The target is a thioesterase domain-containing protein from Actinomycetota.

Target sequence: MSVGENAMTENKIEKLLKWRENVPPGRLVNPGVPPFDLLNASEWSVIDESPGKLELMCELPEETLNPAGQLFGGFTAAYVDIACLYAAQSDVGETPGFQSTINMRVDYFEAITQSPFRITGEVIHRRGETRLVECKMYQGEILAVYAITTMRHQPLSQVL

Starting minibinder sequence: MSEEERVKSVAREKTRLNYLVFLLRQGGRYNVAVLDLNVPGPIEDDIVLYQRVAGDEERAKRMVELTKAALDAISPERIRRYVEAVLEAKRRR

The predicted pose of the binder on its target:
């Protein structure tokens, strides 16, 4: 590796570090991810995490609300999908790859009307590449949404 | 800026195809990042993989090694197609 190539590599690393530092610690994602930006996901905080478990404090943008001021059910599925994605990703540890959603069942019990609100995601069963993720969304202490999502892990060697 | 806010590169490996795999640490949390060193542009466009890694630093460093090994094992043509697909998707935003 030449000196010029090494200097350019270090410059890119420094830019990436600064890019990440523009986001407070404890955030789930950086801004600039179009589907996640619609839910203000860059403002969501990771309250707790461990392999296969995730707890998030999430924003509720006004643009996601129906005329009654309640989170639109289609966007509810998007919140569930994001939480399950990252809960499953945290469970793979030493296996590089991607998560994809195979199936999702969402039960709507109560309306989500206030920001912020909590989401938990937990891998409750694992067989091969498949993980079953339990997702719960809370308005205060009230369980408002319950979901079960099937996530498939695709090792990096299989995706490419 | 507090120590929790600082982002540090705590491990890195360069692949045969000039991709950089490295580990970022911020506030006790880890992310594995893969950069394409062959393409100029804003840093966001150079990122081909950015994943959280739960667990301790030892687990996270093993993930870096395994990511490098996986990238080194994949044919250059397949990796290039994946990277081009990622970049194309970003340009359509």

All structures and binding effects described here are computational predictions, not measurements.

The first mutant changes binder Arg52 to Thr in strand 4, where the arginine forms a salt bridge with target Glu49. It is a poorer predicted binder than the starting design, which remains the current lead. The mutant cannot be placed reliably on the target, probably because the short, neutral threonine cannot replace the charge pairing.

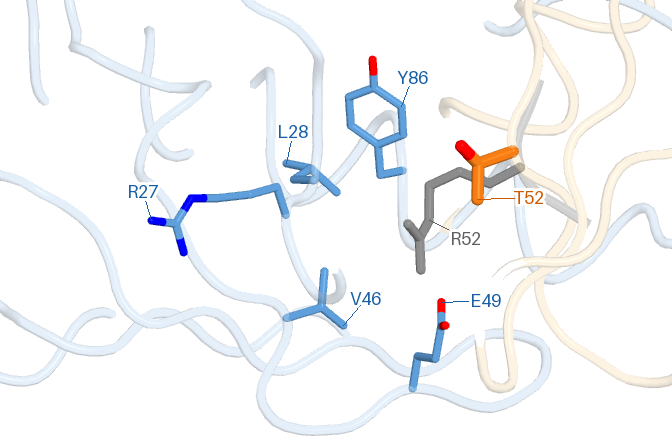
Arg52 to Thr, overlaid on the earlier pose near target Arg27, Leu28 and Glu49, with the old side chain gray, the new one orange and target residues blue. Here and below, any dashes link polar atoms that lie close in one sampled model; some don't hold up in repeat predictions, and the text doesn't count them.

Binder Pro40 to Trp alters a loop residue that has no steady contact with the target. The replacement is predicted to impair binding, and no dependable complex emerges. Direct contacts do not explain this, but the rigid proline may shape the loop for neighbors that do touch the target.

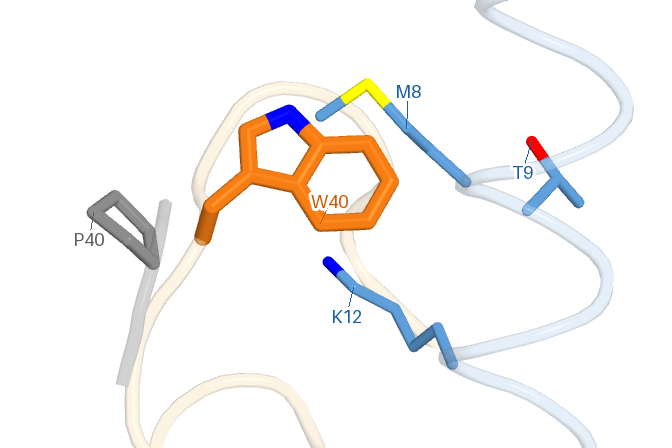
Pro40 to Trp, with target Met8, Thr9 and Lys12.

In helix 2 of the binder, Tyr82 to Val replaces a ring that rests against target Leu160. The result is a poorer predicted binder whose position on the target is uncertain. Valine plausibly lacks the reach and broad surface of tyrosine, and its branching near the backbone is less suited to a helix.

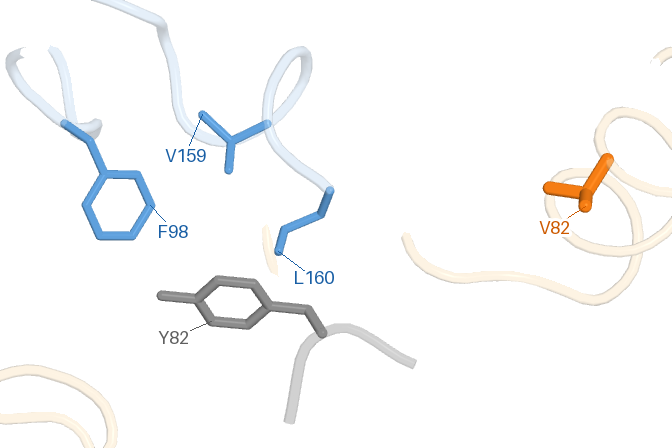
Tyr82 to Val, overlaid on the earlier pose beside target Phe98, Val159 and Leu160.

The next mutant combines Arg12 to Pro in strand 1 with Leu37 to Lys in a loop. The arginine forms a salt bridge with target Glu10 and touches Ile13, while the leucine lies against target Lys12. Together the replacements are predicted to impair binding, leaving no well-defined arrangement. Proline could disrupt the strand as well as remove the salt bridge, and the new lysine could repel target Lys12, but their effects cannot be separated.

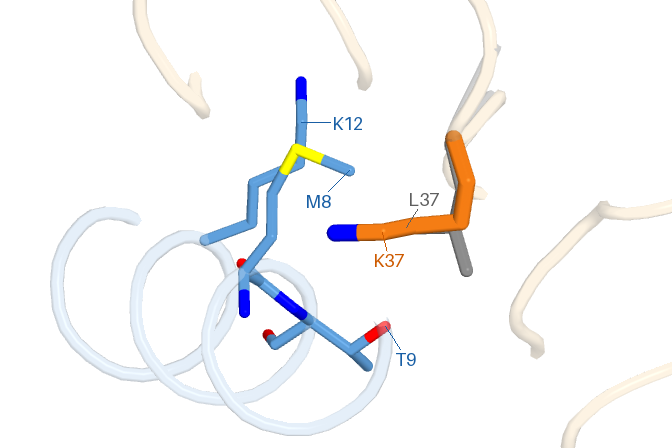
Leu37 to Lys, overlaid on the earlier pose near target Met8, Thr9 and Lys12.

Ile43 to Trp enlarges a binder loop residue nestled among Lys12, Lys15, Leu16 and Trp19 of a target helix. This mutant is a poorer predicted binder, with no reliable fit to the target. A site that closely surrounds isoleucine probably has too little room for an indole ring.

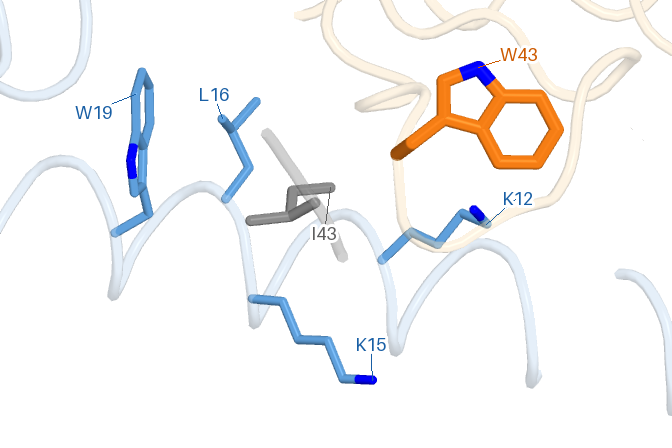
Ile43 to Trp, overlaid on the earlier pose among target Lys12, Lys15, Leu16 and Trp19.

Two binder loop replacements come together in Glu44 to Phe and Ala54 to Gln. The glutamate leans on target Trp19, and the alanine sits against target Ser50 and Pro51. The pair is predicted to impair binding, and the modelled complex is too uncertain to show new contacts. Glutamine may crowd the alanine's site, or phenylalanine may fit badly beside the tryptophan; neither is tested alone.

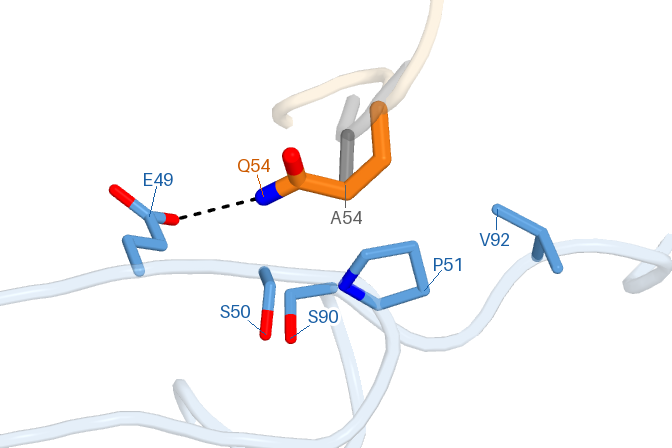
Ala54 to Gln, with target Glu49, Ser50, Pro51, Ser90 and Val92.

On strand 3 of the binder, Leu35 to Gln changes a side chain that meets target Leu16. A poorer predicted binder results, so the starting design is still the current lead. No convincing bound position is found, which is consistent with the cost of burying a polar amide against a leucine.

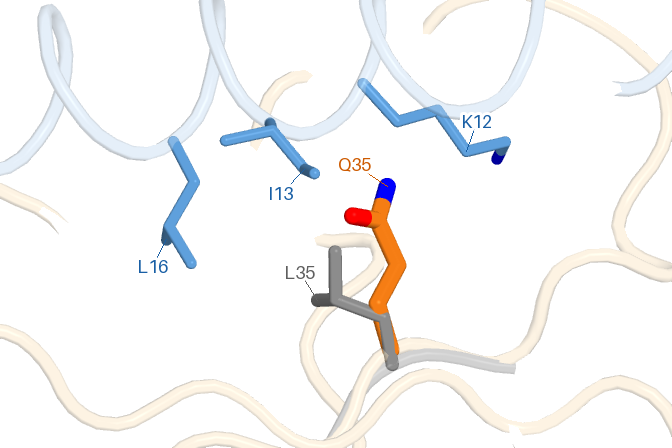
Leu35 to Gln, overlaid on the earlier pose beside target Lys12, Ile13 and Leu16.

Leu66 to Gly removes a side chain from binder helix 1 that makes no consistent target contact. The mutant is a better predicted binder and becomes the current lead. Gly66 only grazes target Glu94, but contacts shift elsewhere: binder Tyr19 reaches target Leu160, binder Arg29 hydrogen-bonds to the backbone of target Val23, and binder Val7 gains target Asn22 while losing Arg20 and a backbone hydrogen bond to Glu21. Glycine usually destabilizes helices, but here the loss of bulk may let the binder settle differently.

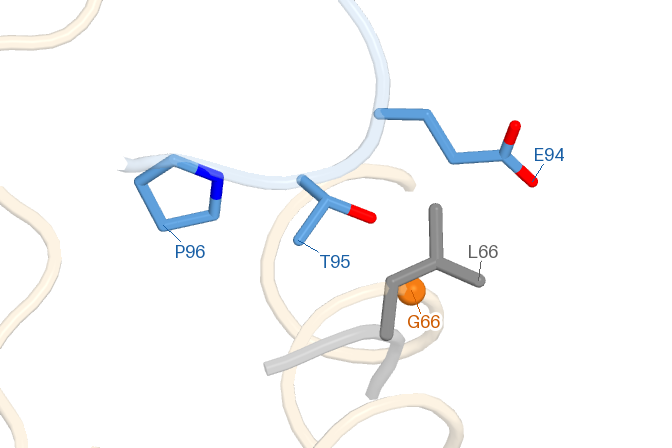
Leu66 to Gly, with target Glu94, Thr95 and Pro96.

Gly41 to Glu adds a negative charge at a binder loop position that just brushes target Lys12. Predicted binding is essentially unchanged, and the replacement is not kept. Glu41 finds no steady partner and probably faces solvent, while gains and losses elsewhere appear to cancel.

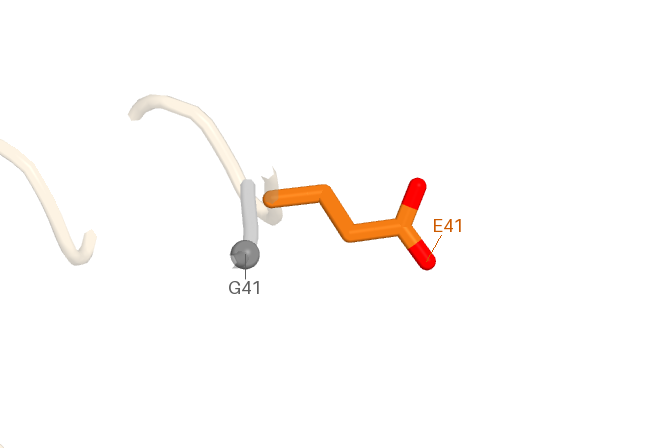
Gly41 to Glu, with the earlier binder overlaid on the new pose and no target residue near enough to draw.

Another mutant pairs Glu5 to Arg, in the binder's N-terminal loop, with Phe22 to Ala in strand 2. In the current lead the glutamate has no stable contact, while the phenylalanine lies on target Ile13 and Leu16. This is a far better predicted binder, and both replacements are carried forward. Arg5 rests along target Pro24 and Pro25, binder Met1 and Glu4 pick up target Glu21 and Pro25 respectively, and Ala22 scarcely reaches target Leu16. The long arginine may anchor the loop, and the alanine may relieve crowding, but neither can be credited alone.

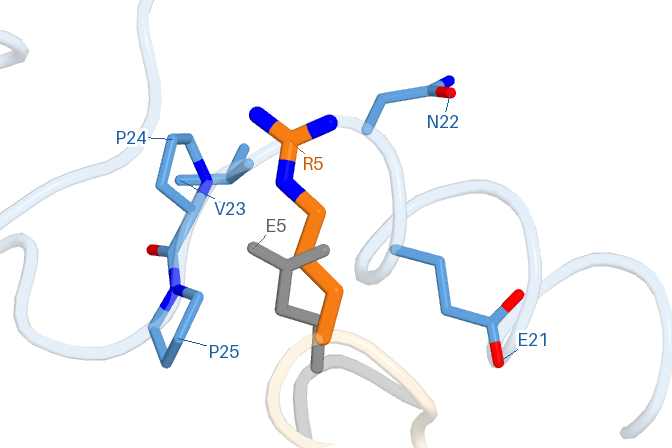
Glu5 to Arg, beside target residues Glu21 through Pro25.

Binder Arg5 to Lys is then combined with Arg78 to Glu in helix 2. Arg5 touches target Pro24 and Pro25, while Arg78 lies against target Leu160 and hydrogen-bonds to its backbone. The combination is predicted to impair binding and is set aside. Lys5 keeps only Pro25, and Glu78 loses the hydrogen bond and most of its contact. Lysine lacks arginine's broad, flat tip, and glutamate cannot donate that bond, so either could be responsible.

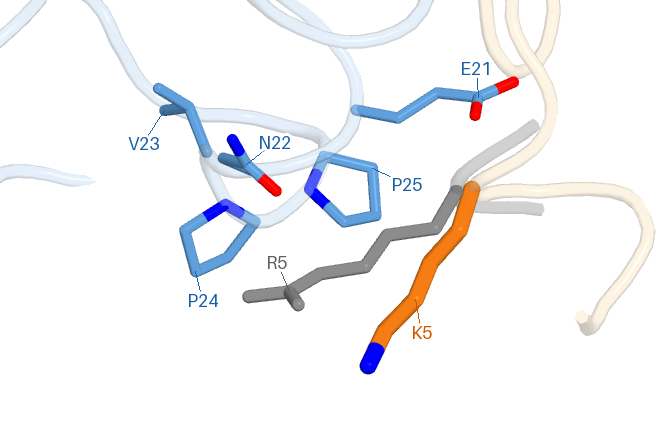
Arg5 to Lys, beside target residues Glu21 through Pro25.

In binder strand 1, Ser9 to Leu enlarges a residue in glancing contact with target Ile13 and Leu17. The mutant is about as good a predicted binder as the current lead, which stays in place. Leu9 does pack against Ile13, but binder Gln51 loses its hydrogen bond to the backbone of target Gly97, among other shifts. The added hydrophobic contact may simply be offset.

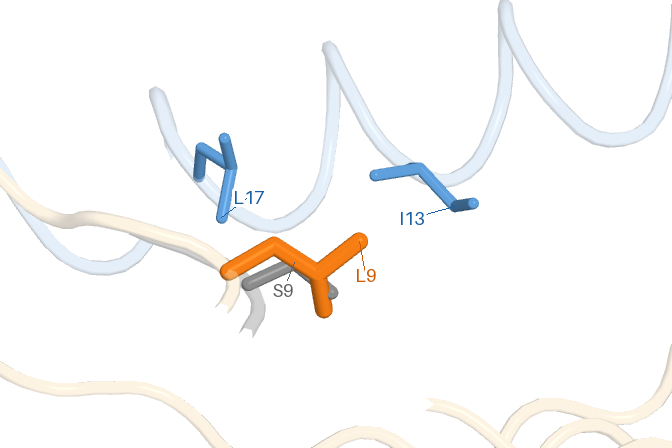
Ser9 to Leu, with target Ile13 and Leu17.

Gln26 to His alters a residue of binder strand 2 that hydrogen-bonds to target Arg20 and the Val23 backbone and also touches Pro25. This replacement is predicted to impair binding severely and is dropped. His26 holds no steady contact, and binder Met1, Glu4 and Arg5 lose contacts too. The ring probably cannot reproduce the hydrogen-bonding geometry of the flexible amide, which may also help seat the N-terminal loop.

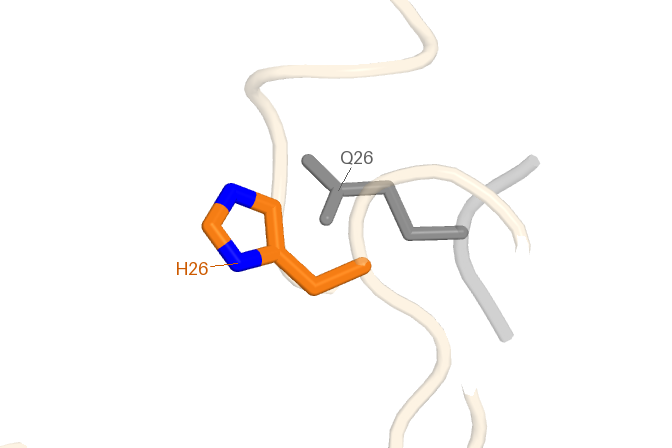
Gln26 to His, with the earlier binder overlaid on the new pose and no target residue near enough to draw.

Ile74 to Ala trims a binder loop residue that contacts target Leu156, Ser157 and Leu160. The change is predicted to improve binding, making this mutant the current lead. Ala74 retains only Leu160, but along strand 4, binder Leu49 gains target Pro96, binder Tyr50 hydrogen-bonds to target Arg20, and binder Gln51 meets target Gln89. The smaller residue may let that strand sit closer, outweighing the lost links from binder Gln26 to target Val23 and from binder Arg29 to target Glu49.

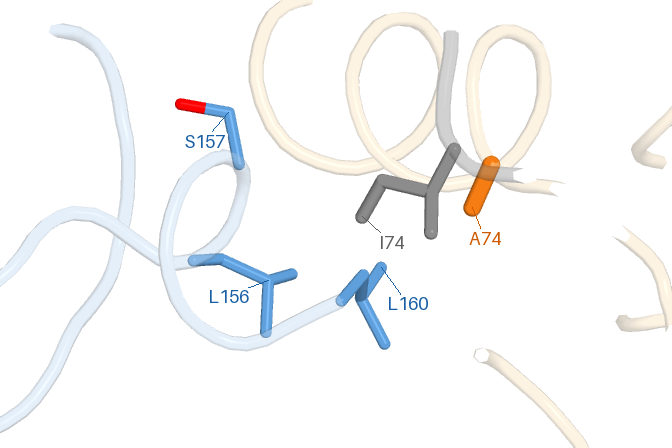
Ile74 to Ala, with target Leu156, Ser157 and Leu160.

Binder Glu4 to Ile, in the N-terminal loop, is tried with Tyr82 to Ile in helix 2. The glutamate only skims target Pro25, whereas the tyrosine now spans target Phe98, Val159 and Leu160. The mutant is a far poorer predicted binder than the current lead. Ile4 remains marginal, Ile82 trades Phe98 and Leu160 for Leu156, and binder Arg5 loses its hold on target Glu21 and Pro25. Loss of the aromatic ring would fit the earlier valine result, although the replacement at position 4 may contribute.

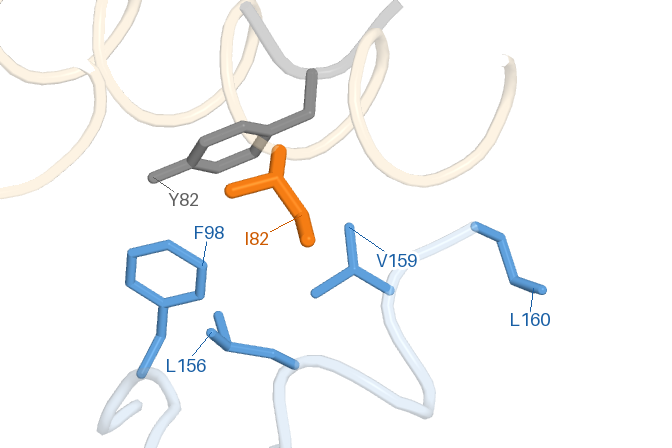
Tyr82 to Ile, with target Phe98, Leu156, Val159 and Leu160.

The best design overall carries Glu5 to Arg, Phe22 to Ala, Leu66 to Gly and Ile74 to Ala, and is a far better predicted binder than the start.

Final sequence: MSEERRVKSVAREKTRLNYLVALLRQGGRYNVAVLDLNVPGPIEDDIVLYQRVAGDEERAKRMVEGTKAALDAASPERIRRYVEAVLEAKRRR

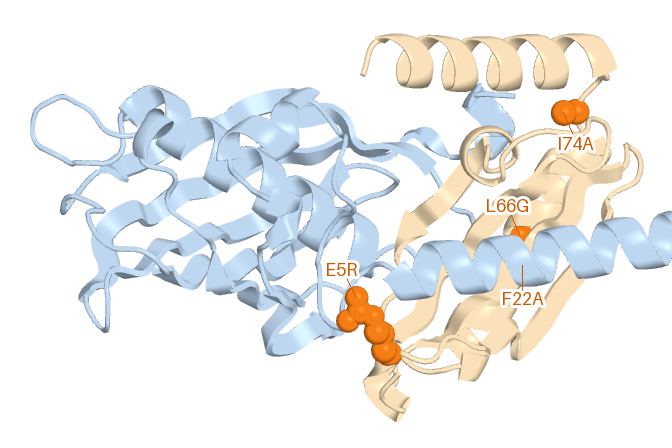
The final complex, with the target pale blue, the binder pale orange and side chains that differ from the start as orange spheres.

Against this target, the predictions favor medium-sized hydrophobic side chains, binder Leu35 and Ile43, on the target helix bearing Leu16 and Trp19, and an aromatic binder Tyr82 against target Phe98, Val159 and Leu160. Among polar contacts, they favor binder Gln26 at target Arg20 and binder Arg52 opposite target Glu49. Arginines at binder positions 5, 12 and 78, facing target Pro24 and Pro25, Glu10, and Leu160 respectively, also appear useful, though the evidence comes only from paired replacements.

Small residues are favored at binder positions 66 and 74, and possibly at 22 and 54, while larger ones tried at 9 and 41 bring no predicted gain. The changes to avoid are extra bulk at 40 or 43, polarity at 35, loss of the charge at 52 or the ring at 82, and histidine in place of the amide at 26.